Side-chain changes in a minibinder designed against a Hungatella signaling protein

The target was a signaling protein from Hungatella, possibly a single domain of it.

Target sequence: MIKITNQANLKFQMMSDNLQVGILKCRIDEYLSIEEMNDGFVQLSGYTAEDMEHCFKNRLSACIYEEDLSVFQSLQAGIAQGKIYATAEYRITGKDTEIRWYRLLALTQFDDTGKPSSAIGIIFNIDDGCDYIQGYLIGKPVPPDQFKR

Starting binder sequence: LPELTEEQLRKARVILALAMGGEEVDPDEDPEEAFDPDNLGPRARDVYEALEEDPYNPKNYEILEQIWEFIQ

Predicted structure:
Amino acid sequence: MIKITNQANLKFQMMSDNLQVGILKCRIDEYLSIEEMNDGFVQLSGYTAEDMEHCFKNRLSACIYEEDLSVFQSLQAGIAQGKIYATAEYRITGKDTEIRWYRLLALTQFDDTGKPSSAIGIIFNIDDGCDYIQGYLIGKPVPPDQFKR
Amino acid sequence: LPELTEEQLRKARVILALAMGGEEVDPDEDPEEAFDPDNLGPRARDVYEALEEDPYNPKNYEILEQIWEFIQ
């Protein structure tokens, strides 16, 4: 007999089944060179760790769609200056050659002297209009209409 | 890895929710101190509430554990 999950449990299962989260540990260099990554990033981008090493020298910046590189560089600069975290939205060209929108939260890790030493990246796809990319309409460096193209 | 404490699960949950859509959060503030779930967009809030309600669901726990493993 099939048990019917109540509406809250069904919503919960659907959300967790569809959520793909990329997690990266990066050096705070101009490229945000990747030192570690989870399987979620492979599933989102199609790039394995070997692909990142061989095709991109482990550089997250090398995956960024050319027109969005300045947005990525602004995020990197904030992290390097010691912001606790920064967010950005930009396109990545996946291994399947498809260009998709991603949101990145970069969380700064500090060494024992309080200096920025590494960044943890949380990445997910936003092509579905998750939470609208709402910040883009207010105070973001990228004009809102770029997401609709 | 050792089983996560409630505090570790909460921290990971906050970080994921902020990644998904924390608005108007001051990046110079501790995200745990400044975090307010009422400022999340609808998708981020749904994920946050699901993770808060059932953090030990295997898929939820895996995500929270991975976030914690990376940030420590």
């Amino acid at each position: 007999m099939i048990k019917i999950t109540n509406q809250a449990n069904l919503k919960f299962q659907m959300m967790s089944d569809n959520l793909q989260v990329g997690i990266l540990k990066c050096r705070i260099d101009e490229y945000l060179s990747i030192e570690e990554m989870n399987d979620g990033f492979v599933q989102l981008s199609g790039y394995t760790a070997e692909d990142m090493e061989h095709c991109f020298k482990n550089r997250l910046s090398a995956c960024i769609y050319e027109e969005d590189l300045s947005v990525f560089q602004s995020l990197q600069a904030g992290i390097a200056q010691g912001k606790i975290y920064a967010t950005a939205e930009y396109r990545i060209t996946g291994k399947d050659t498809e260009i998709r929108w991603y949101r990145l939260l970069a969380l700064t890790q500090f060494d024992d002297t309080g200096k920025p030493s590494s960044a943890i990246g949380i990445i997910f796809n936003i092509d579905d209009g998750c939470d609208y990319i709402q910040g883009y309409l207010i105070g973001k460096p990228v004009p809102p209409d770029q997401f609709k193209r | 890895l050792p089983e996560l404490t409630e505090e570790q699960l909460r921290k990971a949950r906050v970080i994921l929710a902020l990644a998904m859509g924390g608005e108007e959060v001051d990046p110079d503030e501790d995200p745990e101190e400044a975090f307010d779930p009422d400022n999340l967009g609808p998708r981020a809030r749904d994920v946050y509430e699901a993770l808060e309600e059932d953090p030990y669901n295997p898929k939820n726990y895996e995500i929270l554990e991975q976030i914690w493993e990376f940030i420590q």

All structures and binding outcomes were computational predictions, and none was measured.

Round 1 introduced Pro42→Lys in binder helix 3 and Phe70→Ile in helix 4, and predicted binding was reduced. Phe70 had packed against target Ile23, Leu24, Lys25, Glu36, Met37, Asn38 and Ile120. Isoleucine no longer reached residues 36 to 38, suggesting that this broad patch suited an aromatic ring. Lys42 lost proline's marginal contacts, and the binder shifted. The starting sequence remained the working design.

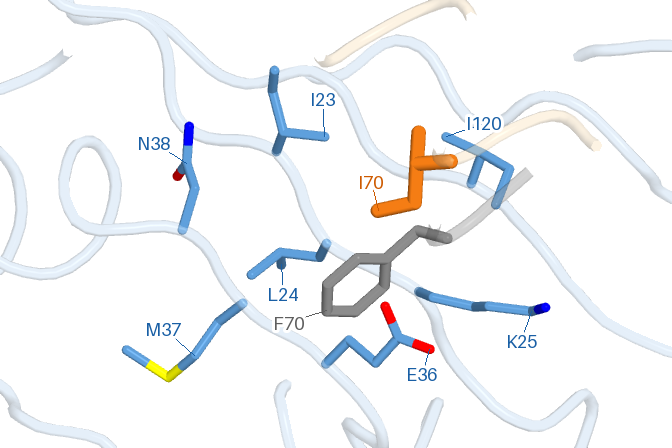
Phe70→Ile near target Ile23, Met37 and Ile120, with the old side chain gray, the new one orange and target residues blue. Throughout, dashed lines are the polar contacts of just the one model drawn; only those that persist from model to model count as bonds in the text.

In round 2, Leu18→Phe and Met20→Arg, both in helix 1, were computed to be favorable. Leu18 had only grazed the target, whereas Phe18 packed on target Tyr85 and Leu105 and made a backbone hydrogen bond to Arg103. Arg20 gave up methionine's contact with target Leu19 but kept Phe124, adding a salt bridge to Asp128 and a hydrogen bond to the Gly129 backbone. Arginine's long, charged side chain appeared to suit a nonpolar surface with an acidic edge. Both changes entered the working design.

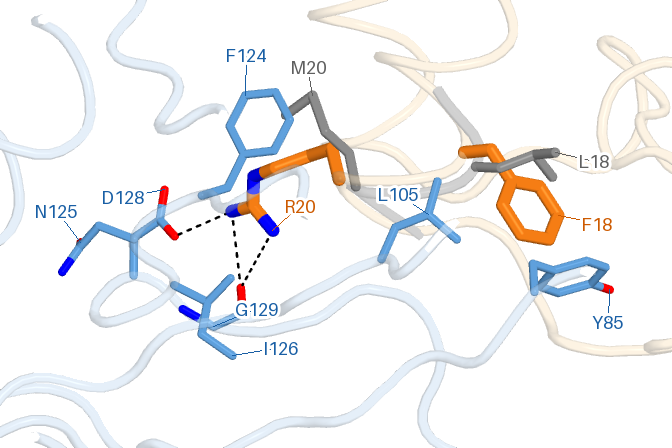
Met20→Arg and Leu18→Phe with target Tyr85, Leu105, Phe124 and Asp128.

Round 3 combined Leu16→Val, Glu49→Phe and Gln66→Ala, which were expected to reduce affinity sharply. No reliable complex was predicted. In the working design, helix 1 Leu16 rested on target Val21 and Phe124, helix 3 Glu49 lay against Phe12, and helix 4 Gln66 hydrogen-bonded to Asn38. Valine is shorter and less suited to helices, and alanine lacks the amide, but their effects could not be separated.

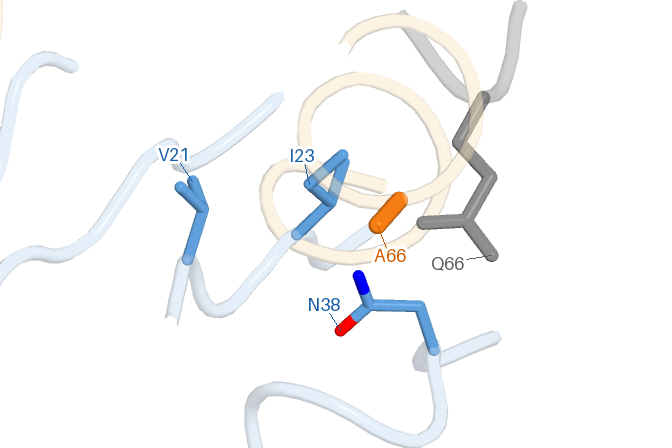
Gln66→Ala, overlaid on the earlier pose, near target Val21, Ile23 and Asn38.

With Phe18→Ile, Arg20→Met and Ala44→Ser in round 4, the binder was far less likely to bind, by the model. Ile18 barely reached target Tyr85 and Leu105, and Met20 regained Leu19 but lost the Asp128 salt bridge. Ser44, in helix 3, added a hydrogen bond to target Asp131, while neighboring binder Arg43 lost its salt bridge to that residue.

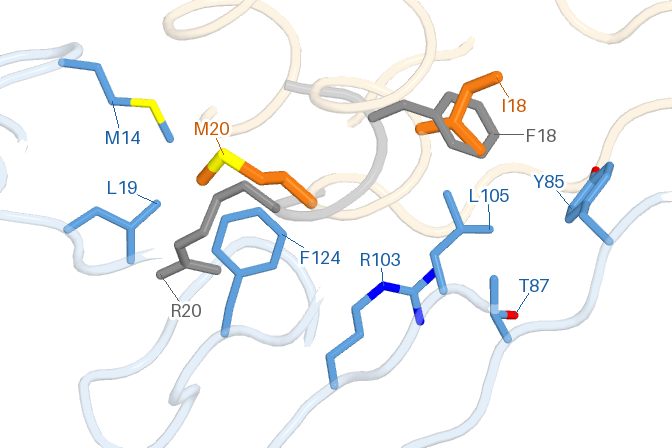
Arg20→Met and Phe18→Ile with target Leu19, Tyr85, Leu105 and Phe124.

Round 5 tested Leu51→Met, Glu53→Phe and Phe70→Ala, a set predicted to diminish binding greatly. The model could not place the binder with confidence. Leu51 and Glu53 of helix 3 had contacted target Leu19 and Phe12, respectively. Removing the broadly packed Phe70 ring was a plausible cause, consistent with round 1, though not an isolated one.

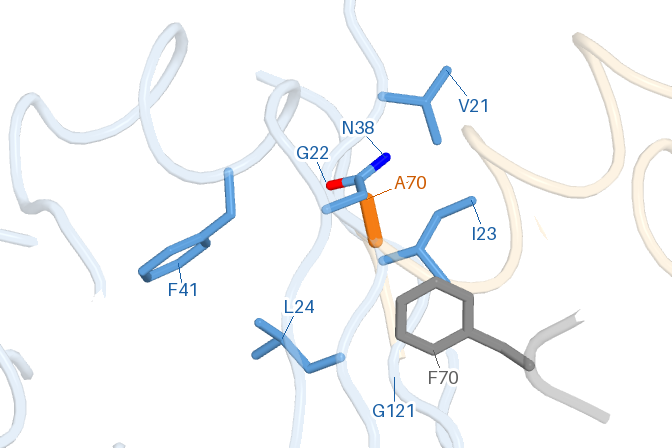
Phe70→Ala, overlaid on the earlier pose, near target Ile23, Leu24 and Asn38.

Leu16→Ile, Asp46→Leu and Val47→Leu, in round 6, were computed to be highly unfavorable, and the binder's position became uncertain. In helix 3, Asp46 had paired with target Lys11 and Val47 had packed on Phe124. Leucine removed the charge at 46 and added bulk at 47, while the branching of Ile16 may have fitted poorly against target Val21 and Phe124.

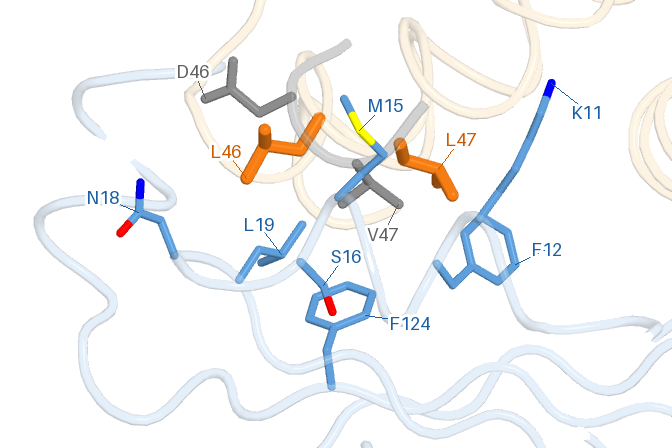
Asp46→Leu and Val47→Leu with target Lys11, Met15 and Phe124.

Round 7 paired Leu1→Met at the N terminus with Gly21→Thr in helix 1. Predicted binding was reduced. Residue 1 made no stable target contact in either form, and Thr21, like glycine, only skirted target Arg103 and Tyr132. The binder shifted, losing the backbone hydrogen bonds from its Phe18 and Ala19 to Arg103 and the Arg20 salt bridge to Asp128, which may have outweighed new contacts elsewhere.

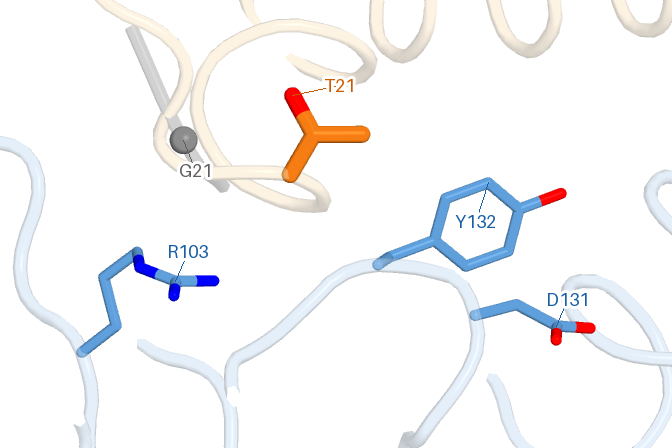
Gly21→Thr beside target Arg103, Asp131 and Tyr132.

After Asp46→Glu and Glu53→Ala in round 8, predicted binding was essentially unchanged. Glu46 lost the salt bridge to target Lys11 and only brushed Asn18, while Ala53 no longer reached Phe12. Both helix 3 contacts therefore seemed dispensable here. The working design stayed as it was.

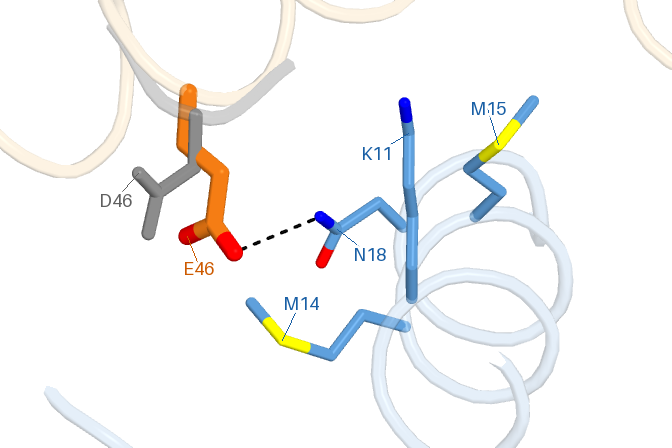
Asp46→Glu with target Lys11, Met15 and Asn18.

In round 9, Phe18→Ile and Arg20→Met were expected to reduce affinity. Ile18 lost the ring's packing on target Tyr85 and Leu105, and Met20 could not pair with Asp128. Binder Leu16 and Ala19 also lost contact with target Phe124. The predicted penalty was smaller than in round 4, implying that Ala44→Ser had added to it there despite its extra hydrogen bond.

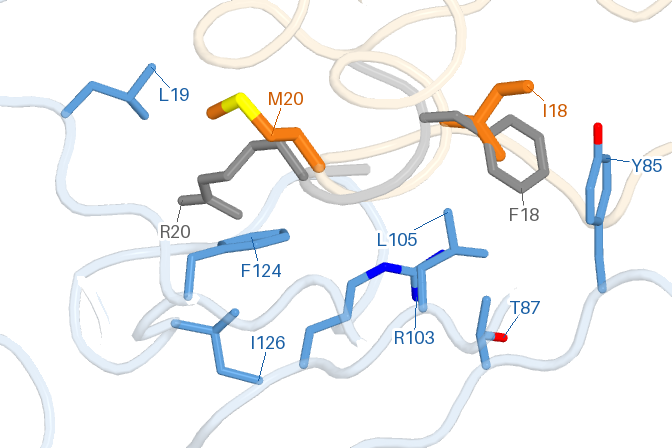
Arg20→Met and Phe18→Ile near target Tyr85, Arg103, Leu105 and Phe124.

Round 10 made Pro27→Asp, in the loop after helix 1, and Lys59→Arg, in helix 4; together they were computed to be unfavorable. Both replaced marginal contacts with polar bonds, Asp27 to target Lys83 and Arg59 to the Leu19 backbone. However, binder Arg20 lost its bonds to target Asp128 and Gly129, and Phe18 lost its bond to Arg103. The new interactions apparently did not compensate.

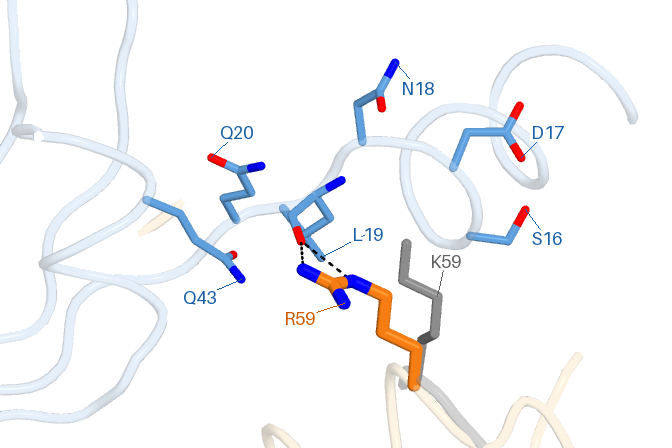
Lys59→Arg with target Ser16, Asp17 and Leu19.

Ala19→Glu, Glu53→Val and Asn60→Leu followed in round 11 and were predicted to diminish binding severely. No dependable binding geometry emerged. Helix 1 Ala19 had nestled against target Leu105, Ile122 and Phe124, a nonpolar site probably ill suited to a larger, charged group. The other changes altered the Glu53 contact with target Phe12 and removed the helix 4 amide that bonded to Ser16.

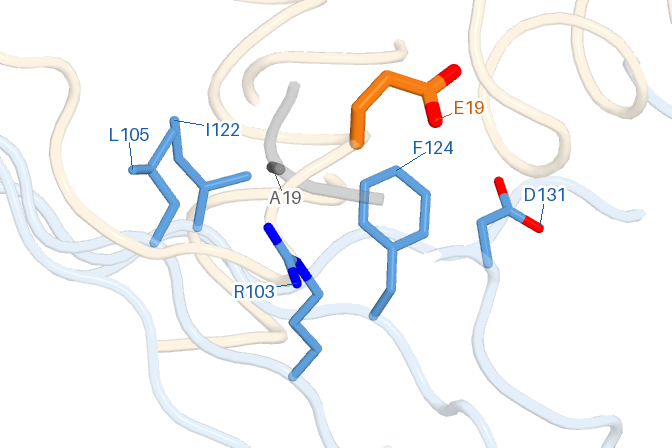
Ala19→Glu, overlaid on the earlier pose, near target Leu105, Ile122 and Phe124.

Round 12 brought Glu23→Asp, Glu49→Tyr and Lys59→Glu, leaving the binder less likely to bind, by the model. The shorter loop residue Asp23 lost contact with target Tyr132, and Tyr49 did not retain Phe12. Glu59 hydrogen-bonded to target Gln13, but the binder moved and, as in round 10, its Phe18 and Arg20 lost their polar bonds.

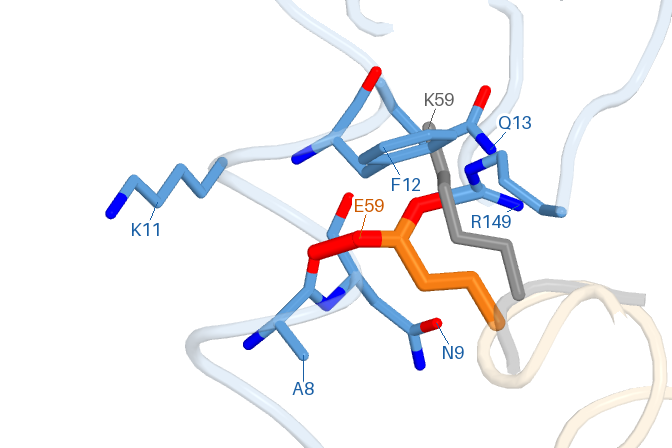
Lys59→Glu near target Lys11, Phe12 and Gln13, with the old binder overlaid on the new pose.

For Phe18→Ile, Pro31→Phe and Asp46→Ala in round 13, predicted binding was greatly reduced, and the model settled on no clear complex. Both Phe18 and helix 2 Pro31 had packed on target Tyr85, so that site may have been disturbed from two directions. Loss of the Asp46 salt bridge to target Lys11 was a less convincing explanation, given round 8.

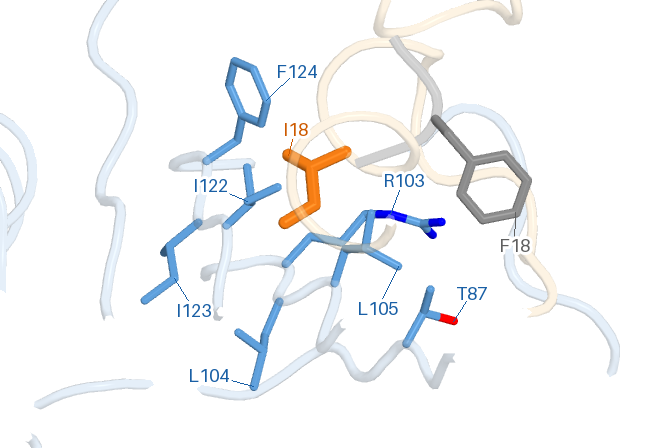
Phe18→Ile, overlaid on the earlier pose, near target Thr87, Arg103 and Leu105.

In round 14, Arg20→Leu and Ile63→Gln were expected to reduce affinity substantially. Leu20 kept target Phe124 but could not bond to Asp128 or Gly129. In helix 4, Ile63 had covered target Leu19 and Val21, whereas the polar Gln63 touched only Val21. Binder Arg43 also lost its salt bridge to target Asp131. Charge pairing and hydrophobic packing thus both appeared to suffer.

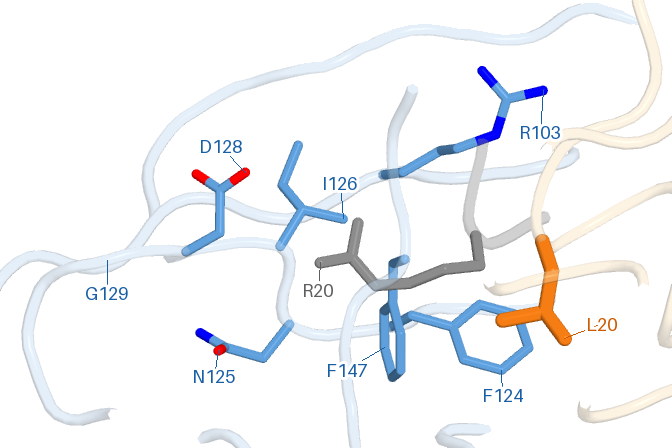
Arg20→Leu with target Phe124, Asp128 and Gly129.

Round 15 combined Glu24→His with Arg43→Phe, a pair computed to be strongly unfavorable. The predicted placement was unreliable. Loop residue Glu24 had formed a salt bridge with target Lys83 and a hydrogen bond with Thr87. Helix 3 Arg43 had paired with target Asp131 and bonded to the backbone of Asp128 and Gly129. Each change removed a complementary charge, and either could have been responsible.

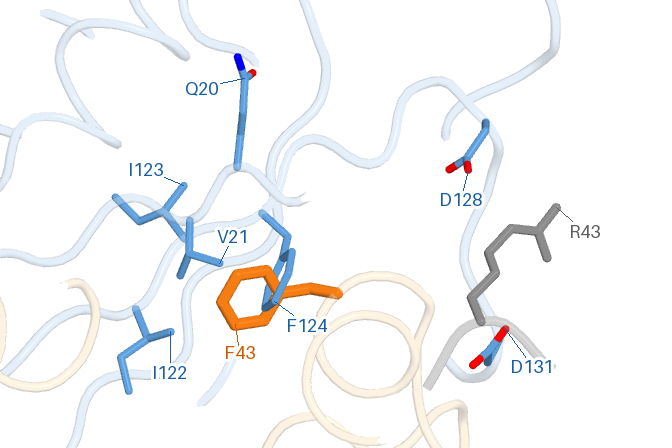
Arg43→Phe, overlaid on the earlier pose, near target Phe124, Asp128 and Asp131.

Gly21→Thr, Ala34→Leu and Asn60→Gln, in round 16, were predicted to boost binding. In helix 2, Leu34 reached target Ile84 and Tyr85, where alanine had made no stable contact. Thr21 formed a backbone hydrogen bond to target Arg103, while Gln60 lost the bond to Ser16. The binder shifted, bringing Leu16 onto target Met14 and Arg20 onto Leu10 and Met14, although Phe18 and Ala19 lost their bonds to Arg103. Since Thr21 had also appeared in round 7, the added hydrophobic packing of Leu34 was a plausible but unproven source of the gain. All three changes joined the working design.

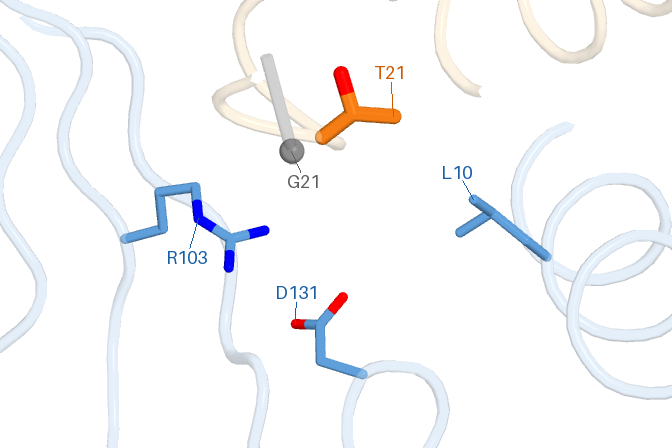
Gly21→Thr with target Leu10, Arg103 and Asp131.

Round 17 tested Ala12→Leu in helix 1 and Ile71→Met in helix 4, and predicted binding was about unchanged. Residue 12 had no lasting target contact in either form. Met71 loosened isoleucine's contacts with target Gln109 and Ile120, perhaps offset by new packing of binder Ile67 on target Ile23. Neither change was kept.

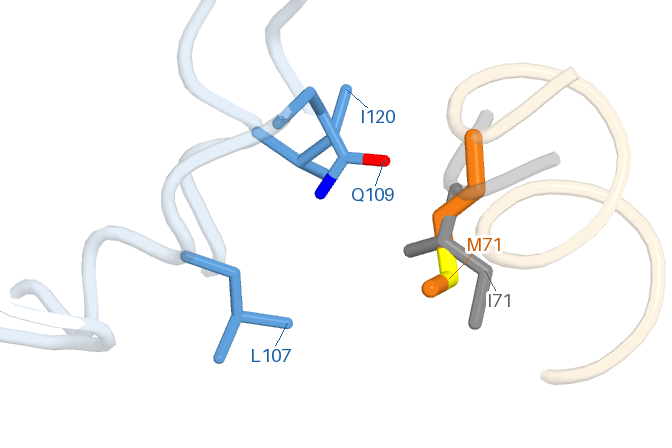
Ile71→Met with target Leu107, Gln109 and Ile120.

With Ala19→Val and Gly22→Leu in round 18, the binder was much less likely to bind, by the model, which found no convincing complex. Even valine may have been too large for the space against target Leu105, Ile122 and Phe124, in line with round 11. Alternatively, the loop beside target Arg103 may have needed the flexibility of Gly22.

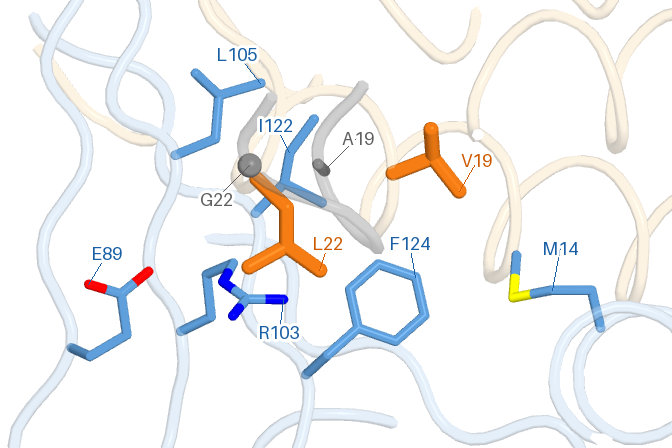
Ala19→Val and Gly22→Leu, overlaid on the earlier pose, near target Arg103, Leu105 and Phe124.

Round 19 introduced Thr21→Tyr, Pro27→Tyr and Val47→Glu, which were computed to be unfavorable. None of the new residues held a target contact. Thr21 had bonded to target Arg103, Pro27 had packed on Ile84 and Tyr85, and Val47 on Leu10 and Met14, a nonpolar patch unlikely to welcome glutamate. Binder Leu16 and Arg20 also withdrew from that patch.

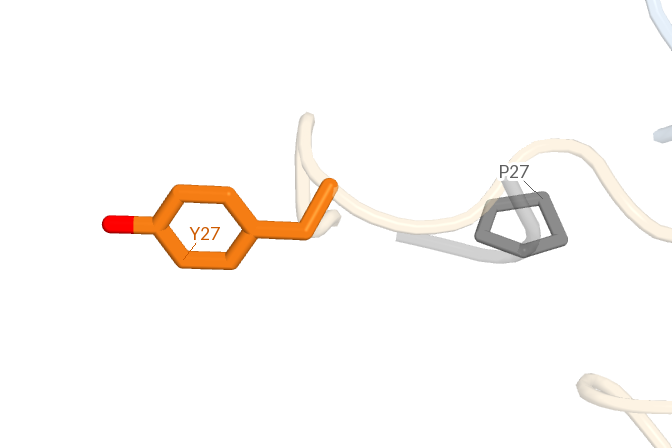
Pro27→Tyr, with the old binder overlaid on the new pose and no target residue close enough to be drawn.

The best design overall came from round 16 and carried Leu18→Phe, Met20→Arg, Gly21→Thr, Ala34→Leu and Asn60→Gln. Its predicted binding was greatly improved over the start, and its interface was modelled with confidence.

Final binder sequence: LPELTEEQLRKARVILAFARTGEEVDPDEDPEELFDPDNLGPRARDVYEALEEDPYNPKQYEILEQIWEFIQ

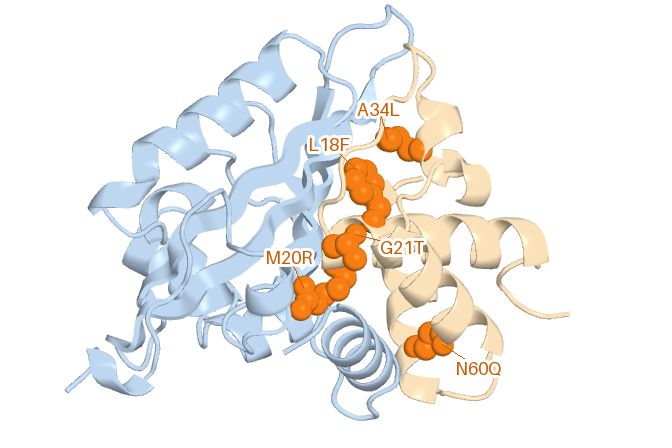
The final complex, with the target pale blue, the binder pale orange and side chains that differ from the start as orange spheres.

Because changes were made in groups, preferences at single positions remained inferences. The predictions favored a closely fitted helix 1, with Leu16 against target Met14, Val21 and Phe124, an aromatic residue at 18 against Tyr85 and Leu105, and a small alanine at 19 against Leu105, Ile122 and Phe124. They favored arginines at binder positions 20 and 43, facing target Asp128 and Asp131, and backbone hydrogen bonding from the end of helix 1 to Arg103.

Around this center, the model favored nonpolar packing: binder Pro27, Pro31 and Leu34 on the patch formed by target Ile84 and Tyr85, Val47 on Leu10 and Met14, Ile63 on Val21, and the Phe70 ring across the surface around Ile23, Met37 and Ile120. Binder positions 12, 46, 53 and 71 tolerated at least one substitution. The predictions argued against enlarging Ala19, shrinking either phenylalanine, replacing either arginine with a nonpolar residue, putting polar groups on the hydrophobic patches, or gaining peripheral polar bonds at the expense of the helix 1 contacts.